The target was an AsnC family transcriptional regulator from Rhizobium, possibly a single domain of it.

Target sequence: MHPIFVQLQCAPGKTYEVADAVYQTELVSELYSTSGEYDLMLKVYIQEGQDIGKFINDNIANIPGIVRSLTTLTFKAF

Starting antibody Fv, numbered sequentially along each chain: VH: QVQLVESGGGVVQPGRSLRLSCASSGFTLSDYNIHWVRQPPGKGLEWVAFIPRNGIKSYYSDSVKGRFTISRDNSKNTVYLQMNSLRAEDTALYYCARASRKEGSPFYMDYWGQGTLVTVSS VL: EIVLTQSPSSLSASVQDRVTITCRASQVVLSFLAWFQQKPGKAPKLLIYAADNLQSGVPSRFRGSGSGTDFTLTISSLQPEDFATYYCQQTLFPPRTFGGGTKVDIK

Co-folded model of the target and the binder:
Amino acid sequence: MHPIFVQLQCAPGKTYEVADAVYQTELVSELYSTSGEYDLMLKVYIQEGQDIGKFINDNIANIPGIVRSLTTLTFKAF
Amino acid sequence: QVQLVESGGGVVQPGRSLRLSCASSGFTLSDYNIHWVRQPPGKGLEWVAFIPRNGIKSYYSDSVKGRFTISRDNSKNTVYLQMNSLRAEDTALYYCARASRKEGSPFYMDYWGQGTLVTVSS
Amino acid sequence: EIVLTQSPSSLSASVQDRVTITCRASQVVLSFLAWFQQKPGKAPKLLIYAADNLQSGVPSRFRGSGSGTDFTLTISSLQPEDFATYYCQQTLFPPRTFGGGTKVDIK
Repeated sequence: MHPIFVQLQCAPGKTYEVADAVYQTELVSELYSTSGEYDLMLKVYIQEGQDIGKFINDNIANIPGIVRSLTTLTFKAF
Repeated sequence: QVQLVESGGGVVQPGRSLRLSCASSGFTLSDYNIHWVRQPPGKGLEWVAFIPRNGIKSYYSDSVKGRFTISRDNSKNTVYLQMNSLRAEDTALYYCARASRKEGSPFYMDYWGQGTLVTVSS
Repeated sequence: EIVLTQSPSSLSASVQDRVTITCRASQVVLSFLAWFQQKPGKAPKLLIYAADNLQSGVPSRFRGSGSGTDFTLTISSLQPEDFATYYCQQTLFPPRTFGGGTKVDIK
């Protein structure tokens, strides 16, 4: 089993507020602040057969303070 | 001293409603996620629901989704479980538990109440 | 939903025995597995989180191990206060299911 990665760009001054909201969903295995175009990196494990787009929309993308997100699917861990 | 005290259990007929309360003391409720876990008499533990500390979106097991609603009133240091359309299989001792996380670890339920008994029978 | 199968469902042991309890998950849960102890008439008590981390205040005779689908709780030298029912719980995917329990009784 391997994760997906979600990067979040947060509104100015909102990164820690967004991180806290993501954190308390209990759905994200790892959460990091990052440099560059995005502010947060999420490592998320998705249950077999789960709709990834719906999962993100229902649990992550609806959090206030997110400007945009990028979801990176993975296919194999080495 | 961290304490959680459940109340509101009782005997009810199928199809009726109950509201359980989980009163907290010895910690700041608004800092923690709260879970409900139930245990049918003589049986194992079953996760029911949790509410994040910000209260924005709660999560439910499939067995109770659409029938149960978890809510919190941080000003009263209390979490509620509204149980509608109760069924015989909802008969259990209901615990509330707080969840915490050390940096880099998953959430875990570190403190539990003693439970409140709900009996659903004709 | 992920089914956790505990083995054995019950066992009898003497004080000072080494006791091993297993928990097998129906899907990979990585290291997102907790162990709880429950004495009769009491609420569950957290023993182990993240498969192998000992909760504060839990005696060092308790040890968790495993990852993926196969997990073990070991009590290196059973004490009189350890006679209880033990539950595993996976914490990776909702619903956060529990195992069926393992009852440890005096032999």

All structures and binding outcomes described here were predicted by computation, and none was measured in an experiment.

The first candidate combined VH Asn54Glu, Arg101Ser and Phe107Leu. Asn54 had hydrogen-bonded to target Gln24, Arg101 had rested on target Tyr23, and Phe107 had covered both residues and target Glu26. The changes left the predicted hold looser than that of the starting design. No reliable pose emerged, so the contacts offered no explanation.

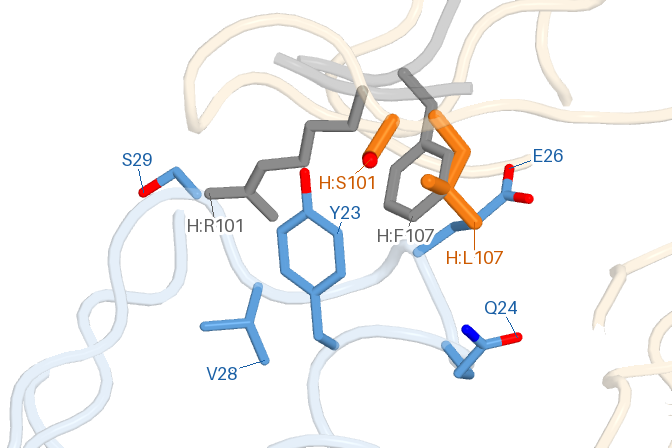
VH Phe107Leu and Arg101Ser near target Tyr23, Gln24 and Glu26, with old side chains gray, new ones orange and target residues blue. Each close-up shows one of several predicted models, with close polar atoms joined by dashes; the discussion ignores those that don't recur across predictions.

The next candidate carried VH Phe50Tyr, Asn54Asp and Phe107Ile with VL Leu92Asp. The VH residues had lined target Tyr23 to Glu26, while Leu92 had touched target Met1 and Tyr45. The binder ended up binding worse in the model. Tyr50 and Asp92 found hydrogen bonds to the target's Thr25 backbone and Ser29, respectively, but Asp54 lost a backbone bond and Asp92 gave up the leucine's packing. Adding two carboxylates against an acidic surface may also have been costly.

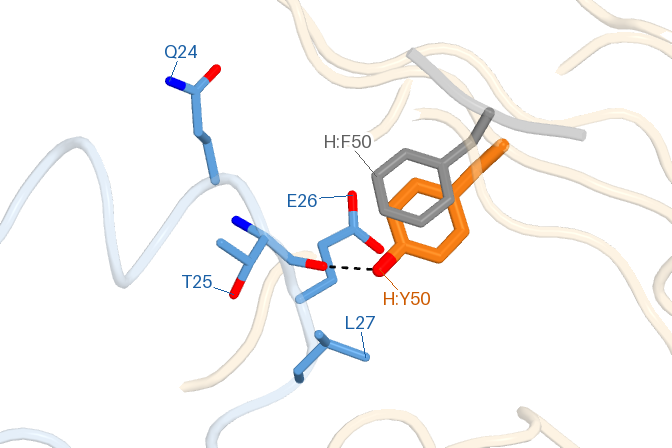
VH Phe50Tyr beside target Thr25 and Glu26.

VH Ala99Val enlarged a CDR-H3 residue that only grazed target Glu26. Predicted binding improved, and this became the working design. Valine made no more contact than alanine, and VH Arg101 left target Tyr23, so the interface did not explain the gain. Better support of the loop was one possibility.

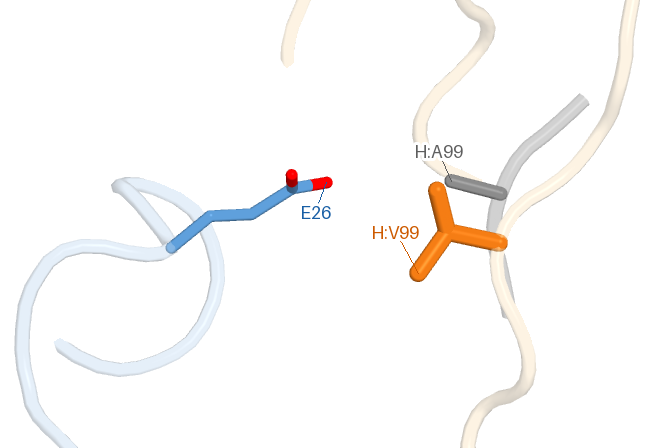
VH Ala99Val near target Glu26.

VH His35Ala and Tyr59Val replaced a hydrogen-bond partner of target Glu26 and a ring lying on target Leu27. They left the modelled hold much looser. Neither smaller side chain kept a steady contact, suggesting that at least one of these interactions mattered greatly.

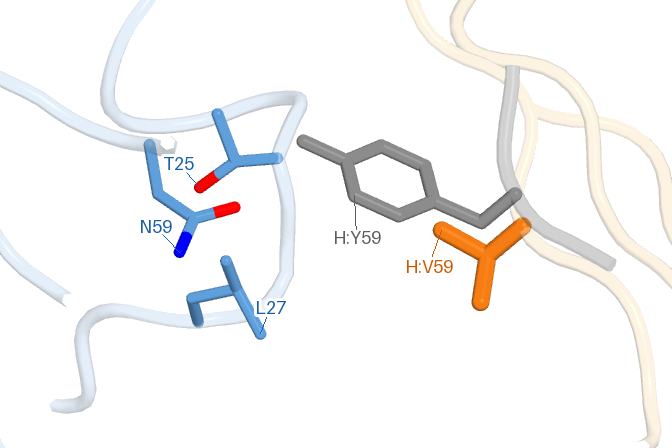
VH Tyr59Val near target Thr25, Leu27 and Asn59.

VH His35Arg, Arg53Lys and Lys57Tyr altered residues that had bonded, in turn, to target Glu26, to Asp20 and Gln24, and to Asp58 and Asn59. The binder was predicted to bind far worse. Arg35 formed a salt bridge with Glu26 and Lys53 kept the one with Asp20, but the backbone bond to Gln24 disappeared, and Tyr57 traded hydrogen bonds for packing on target Asn62 and Ile63. Charge pairing apparently could not make up for disturbed hydrogen bonding.

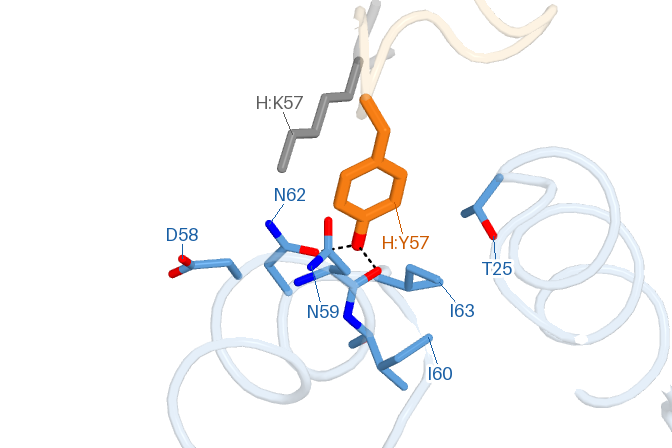
VH Lys57Tyr near target Asp58, Asn59, Asn62 and Ile63.

VH Asn54Ser shortened a CDR-H2 residue that packed on target Gln24 and hydrogen-bonded to it through both backbone and side chain. Computed binding was essentially unaffected, and the change was not kept. Serine preserved both bonds without the packing, which therefore seemed dispensable.

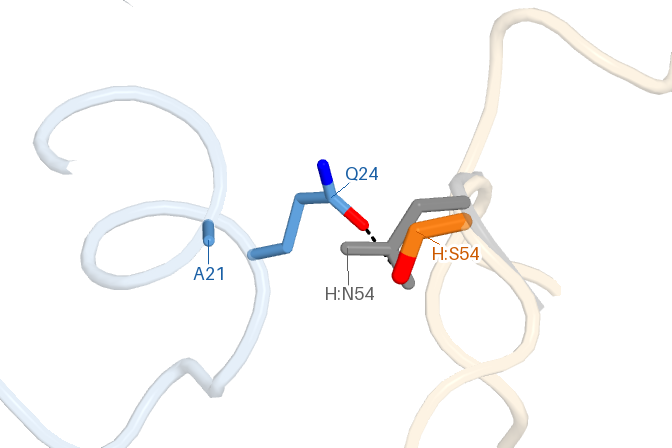
VH Asn54Ser beside target Ala21 and Gln24.

VH Asn33Leu, Phe50Ile and Arg53Lys were then tried with VL Leu92Lys. Asn33 had bonded to target Gln24 and Glu26, Phe50 had lain on Glu26, Arg53 had engaged Asp20 and Gln24, and Leu92 had touched Met1 and Tyr45. The predicted hold became far looser. No dependable pose was available to show why, although leucine could not have reproduced the side-chain hydrogen bonding of asparagine.

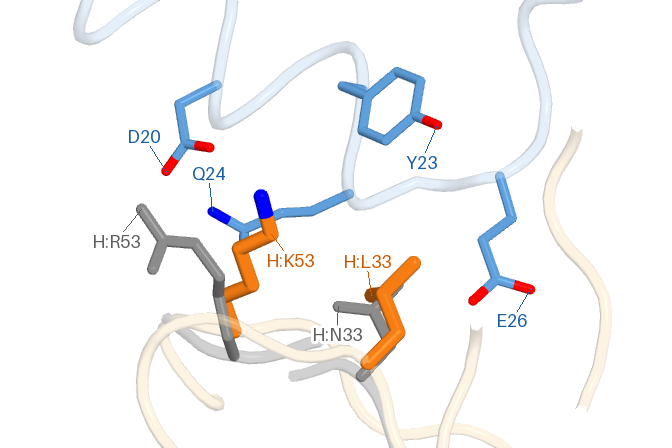
VH Arg53Lys and Asn33Leu, laid onto the earlier design's pose, near target Asp20, Gln24 and Glu26.

VL Val28Leu lengthened a CDR-L1 side chain resting on target Met1. The binder was expected to bind about as well as before, and valine stayed. Leucine made the same contact, so either aliphatic residue appeared adequate.

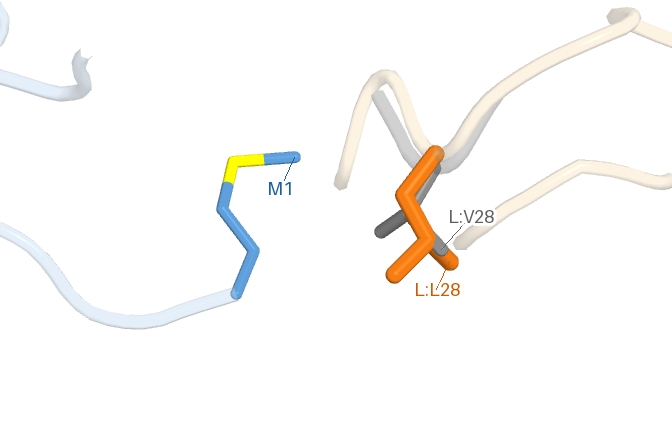
VL Val28Leu beside target Met1.

Among VH Ile56Asn, Pro106Met and Phe107Pro, only the phenylalanine had steadily touched the target, at Tyr23 and Glu26. Predicted binding improved, and all three changes entered the working design. Met106 reached target Leu27 and Ser29, Pro107 retained Glu26, and Asn56 made no steady contact. VH Arg101 now packed on Tyr23 and bonded to the target backbone at Tyr23 and Val28, although VH Lys57 lost its bond to target Asn59. Shifting the proline may have reshaped CDR-H3 to fit this stretch more closely.

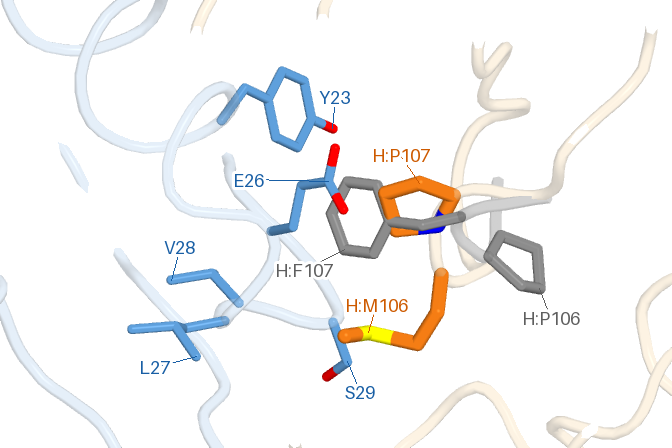
VH Pro106Met and Phe107Pro along target Tyr23 and Glu26 to Ser29.

VH Asn33Gln and Pro107Leu changed two neighbors of target Glu26, of which the asparagine also bonded to the backbone of target Gln24. The modelled hold was left much looser. Gln33 still bonded to Glu26 but lost the backbone bond. Leu107 reached target Tyr23, while VH Arg101 lost its bond to that residue and VH Asn54 lost one to Gln24. The bulkier pair probably disturbed a closely spaced polar network.

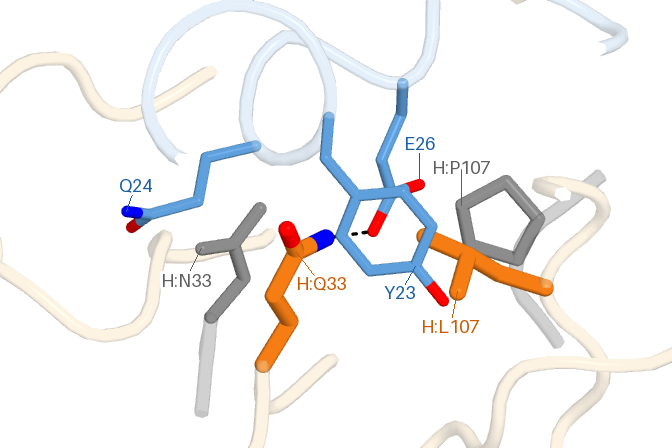
VH Asn33Gln and Pro107Leu near target Tyr23, Gln24 and Glu26.

VL Thr91Ser trimmed a CDR-L3 residue with no steady target contact. The binder ended up with about the same predicted affinity, and threonine was retained. Serine likewise made no lasting contact, which probably explained the indifference.

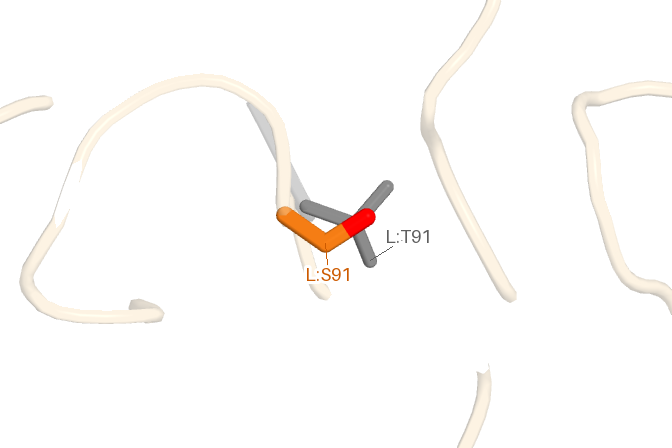
VL Thr91Ser, with no target residue close enough to be drawn.

VH Arg53Tyr and Asn54Ser replaced two partners of target Gln24, the arginine also forming a salt bridge with target Asp20. Computed binding improved, and both changes were carried forward. Tyr53 hydrogen-bonded to Asp20, kept the backbone bond to Gln24 and packed along the target helix at Asp20, Tyr23 and Gln24. Ser54 preserved both bonds to Gln24. Since serine alone had been neutral in an earlier background, the broad tyrosine ring was the likelier source of the gain.

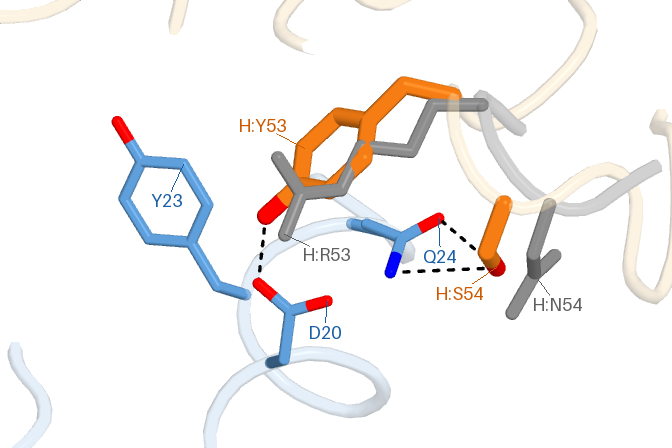
VH Arg53Tyr and Asn54Ser against target Asp20, Tyr23 and Gln24.

VH Tyr59Phe was combined with VL Ser31Thr, Phe32Asn and Pro94Leu. Tyr59 had by then only brushed target Thr25 and Asn59, Ser31 had no steady contact, and Phe32 and Pro94 had touched target Tyr45 and Leu27, respectively. The predicted hold became tighter, and all four joined the working design. Phe59 packed on Thr25 and Leu27, and Leu94 also met Leu27, whereas Thr31 and Asn32 had no steady partner. Better nonpolar enclosure of Leu27 plausibly outweighed the lost contacts, though no change was tested alone.

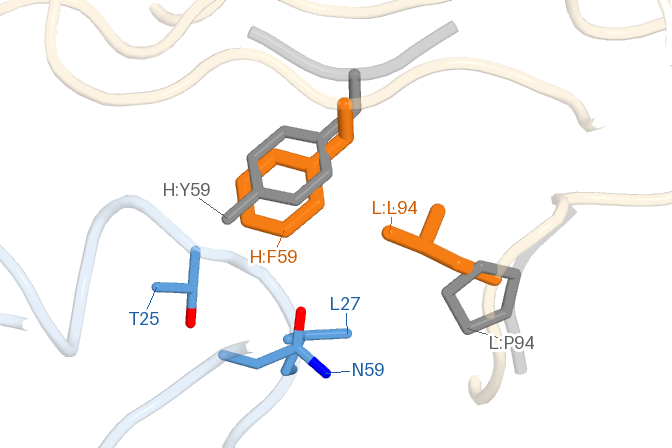
VH Tyr59Phe and VL Pro94Leu around target Thr25 and Leu27.

VH Phe50Leu and Arg101Trp were paired with VL Phe93Tyr and Leu94Val. On the target, Phe50 had covered Thr25 and Glu26, Arg101 had touched Tyr23 and bonded to the Val28 and Ser29 backbone, Phe93 had spanned Tyr45 to Gln47, and Leu94 had met Leu27. The binder fared far worse in predicted binding. Both VL replacements kept their packing and added contacts, but Leu50 scarcely reached the target and Trp101 lacked the backbone bonds. The VH losses were thus the more likely cause.

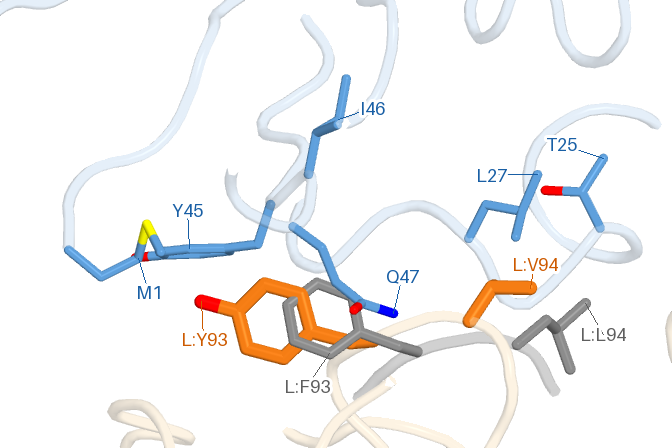
VL Phe93Tyr and Leu94Val near target Met1, Leu27 and Tyr45 to Gln47.

VH Pro52Leu, VL Leu30Arg and VL Phe93Pro replaced residues packed, respectively, on target Gln24, on Met1 and Tyr45, and on Tyr45 to Gln47. Modelled binding suffered badly. Leu52 shifted to target Thr25, and VH Tyr53 and Ser54 lost their backbone bonds to Gln24. Arg30 gained a salt bridge with target Glu30 but lay near the like charge of target Lys43, while Pro93 touched only Met1. Any of these disruptions could have contributed.

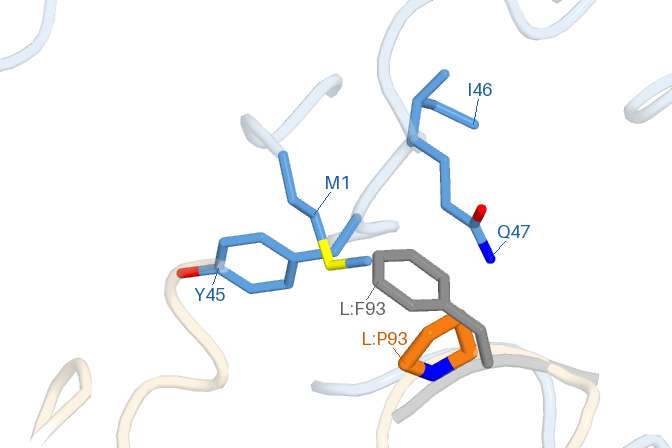
VL Phe93Pro near target Met1, Tyr45, Ile46 and Gln47.

VL Leu30Phe and Leu94Phe placed rings where one leucine had touched target Met1 and Tyr45 and the other target Leu27. They left the computed hold much looser. Both rings kept these contacts and Phe94 added target Glu26, but VH Phe59 lost Leu27, and VL contacts with target Gln47 and Glu48 were lost. The added bulk may have crowded out neighboring residues.

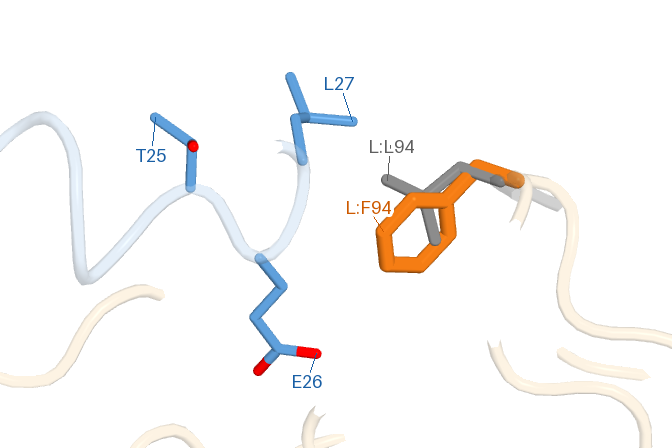
VL Leu94Phe near target Thr25, Glu26 and Leu27.

In VH Phe50Val, Asn56Ser and Arg101Lys, the phenylalanine had covered target Thr25 and Glu26, the asparagine had skimmed Ala21 and Gln24, and the arginine had touched Tyr23 and bonded to the Val28 and Ser29 backbone. The binder was predicted to bind worse. Val50 and Ser56 hardly met the target, and Lys101 kept the packing without the bonds, suggesting that positive charge alone could not replace the guanidinium group.

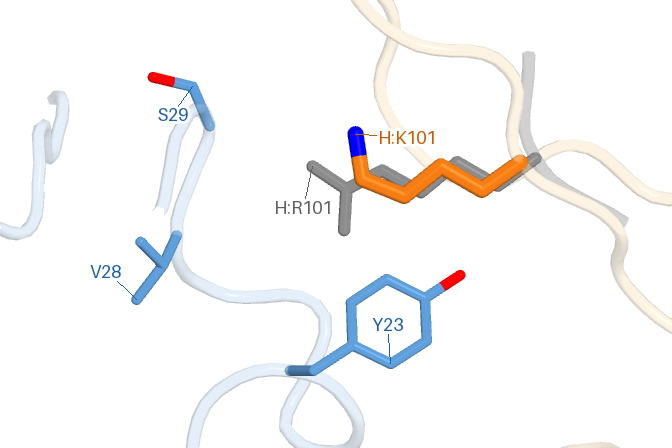
VH Arg101Lys near target Tyr23, Val28 and Ser29.

The best design overall was the working design established by VH Tyr59Phe and its three VL companions. It had a confidently modelled interface and was predicted to bind far better than the start.

Final sequence: VH: QVQLVESGGGVVQPGRSLRLSCASSGFTLSDYNIHWVRQPPGKGLEWVAFIPYSGNKSFYSDSVKGRFTISRDNSKNTVYLQMNSLRAEDTALYYCARVSRKEGSMPYMDYWGQGTLVTVSS VL: EIVLTQSPSSLSASVQDRVTITCRASQVVLTNLAWFQQKPGKAPKLLIYAADNLQSGVPSRFRGSGSGTDFTLTISSLQPEDFATYYCQQTLFLPRTFGGGTKVDIK

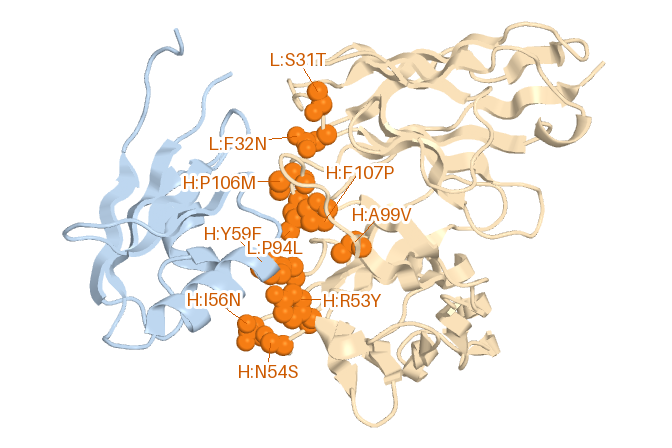
The final complex, with the target pale blue, the binder pale orange and side chains that differ from the start as orange spheres.

Taken together, the predictions favored a binder centered on target Tyr23 to Ser29. Target Glu26 was best served by hydrogen bonds from VH Asn33 and His35, a salt bridge from VL Arg96, and packing from VH Phe50 and Pro107. The helix bearing target Asp20 and Gln24 suited a hydrogen-bonding aromatic at VH 53, flanked by Pro52 and a small, neutral polar residue at 54. Target Leu27 favored nonpolar cover from VH Phe59, VH Met106 and VL Leu94, with VH Arg101 bonding to the adjacent backbone. Target Met1 and Tyr45 to Gln47 suited aliphatic residues at VL 28, 30 and 92 and a ring at VL 93. Valine was preferred to alanine at VH 99, despite its slight contact.

The predictions disfavored replacing VH Asn33, His35, Phe50 or Arg101, placing acids at VH 54, introducing charges at VL 30 or 92, and enlarging VL Leu30 and Leu94 to rings. These cautions all came from combined changes, so they applied more securely to the combinations than to any single residue.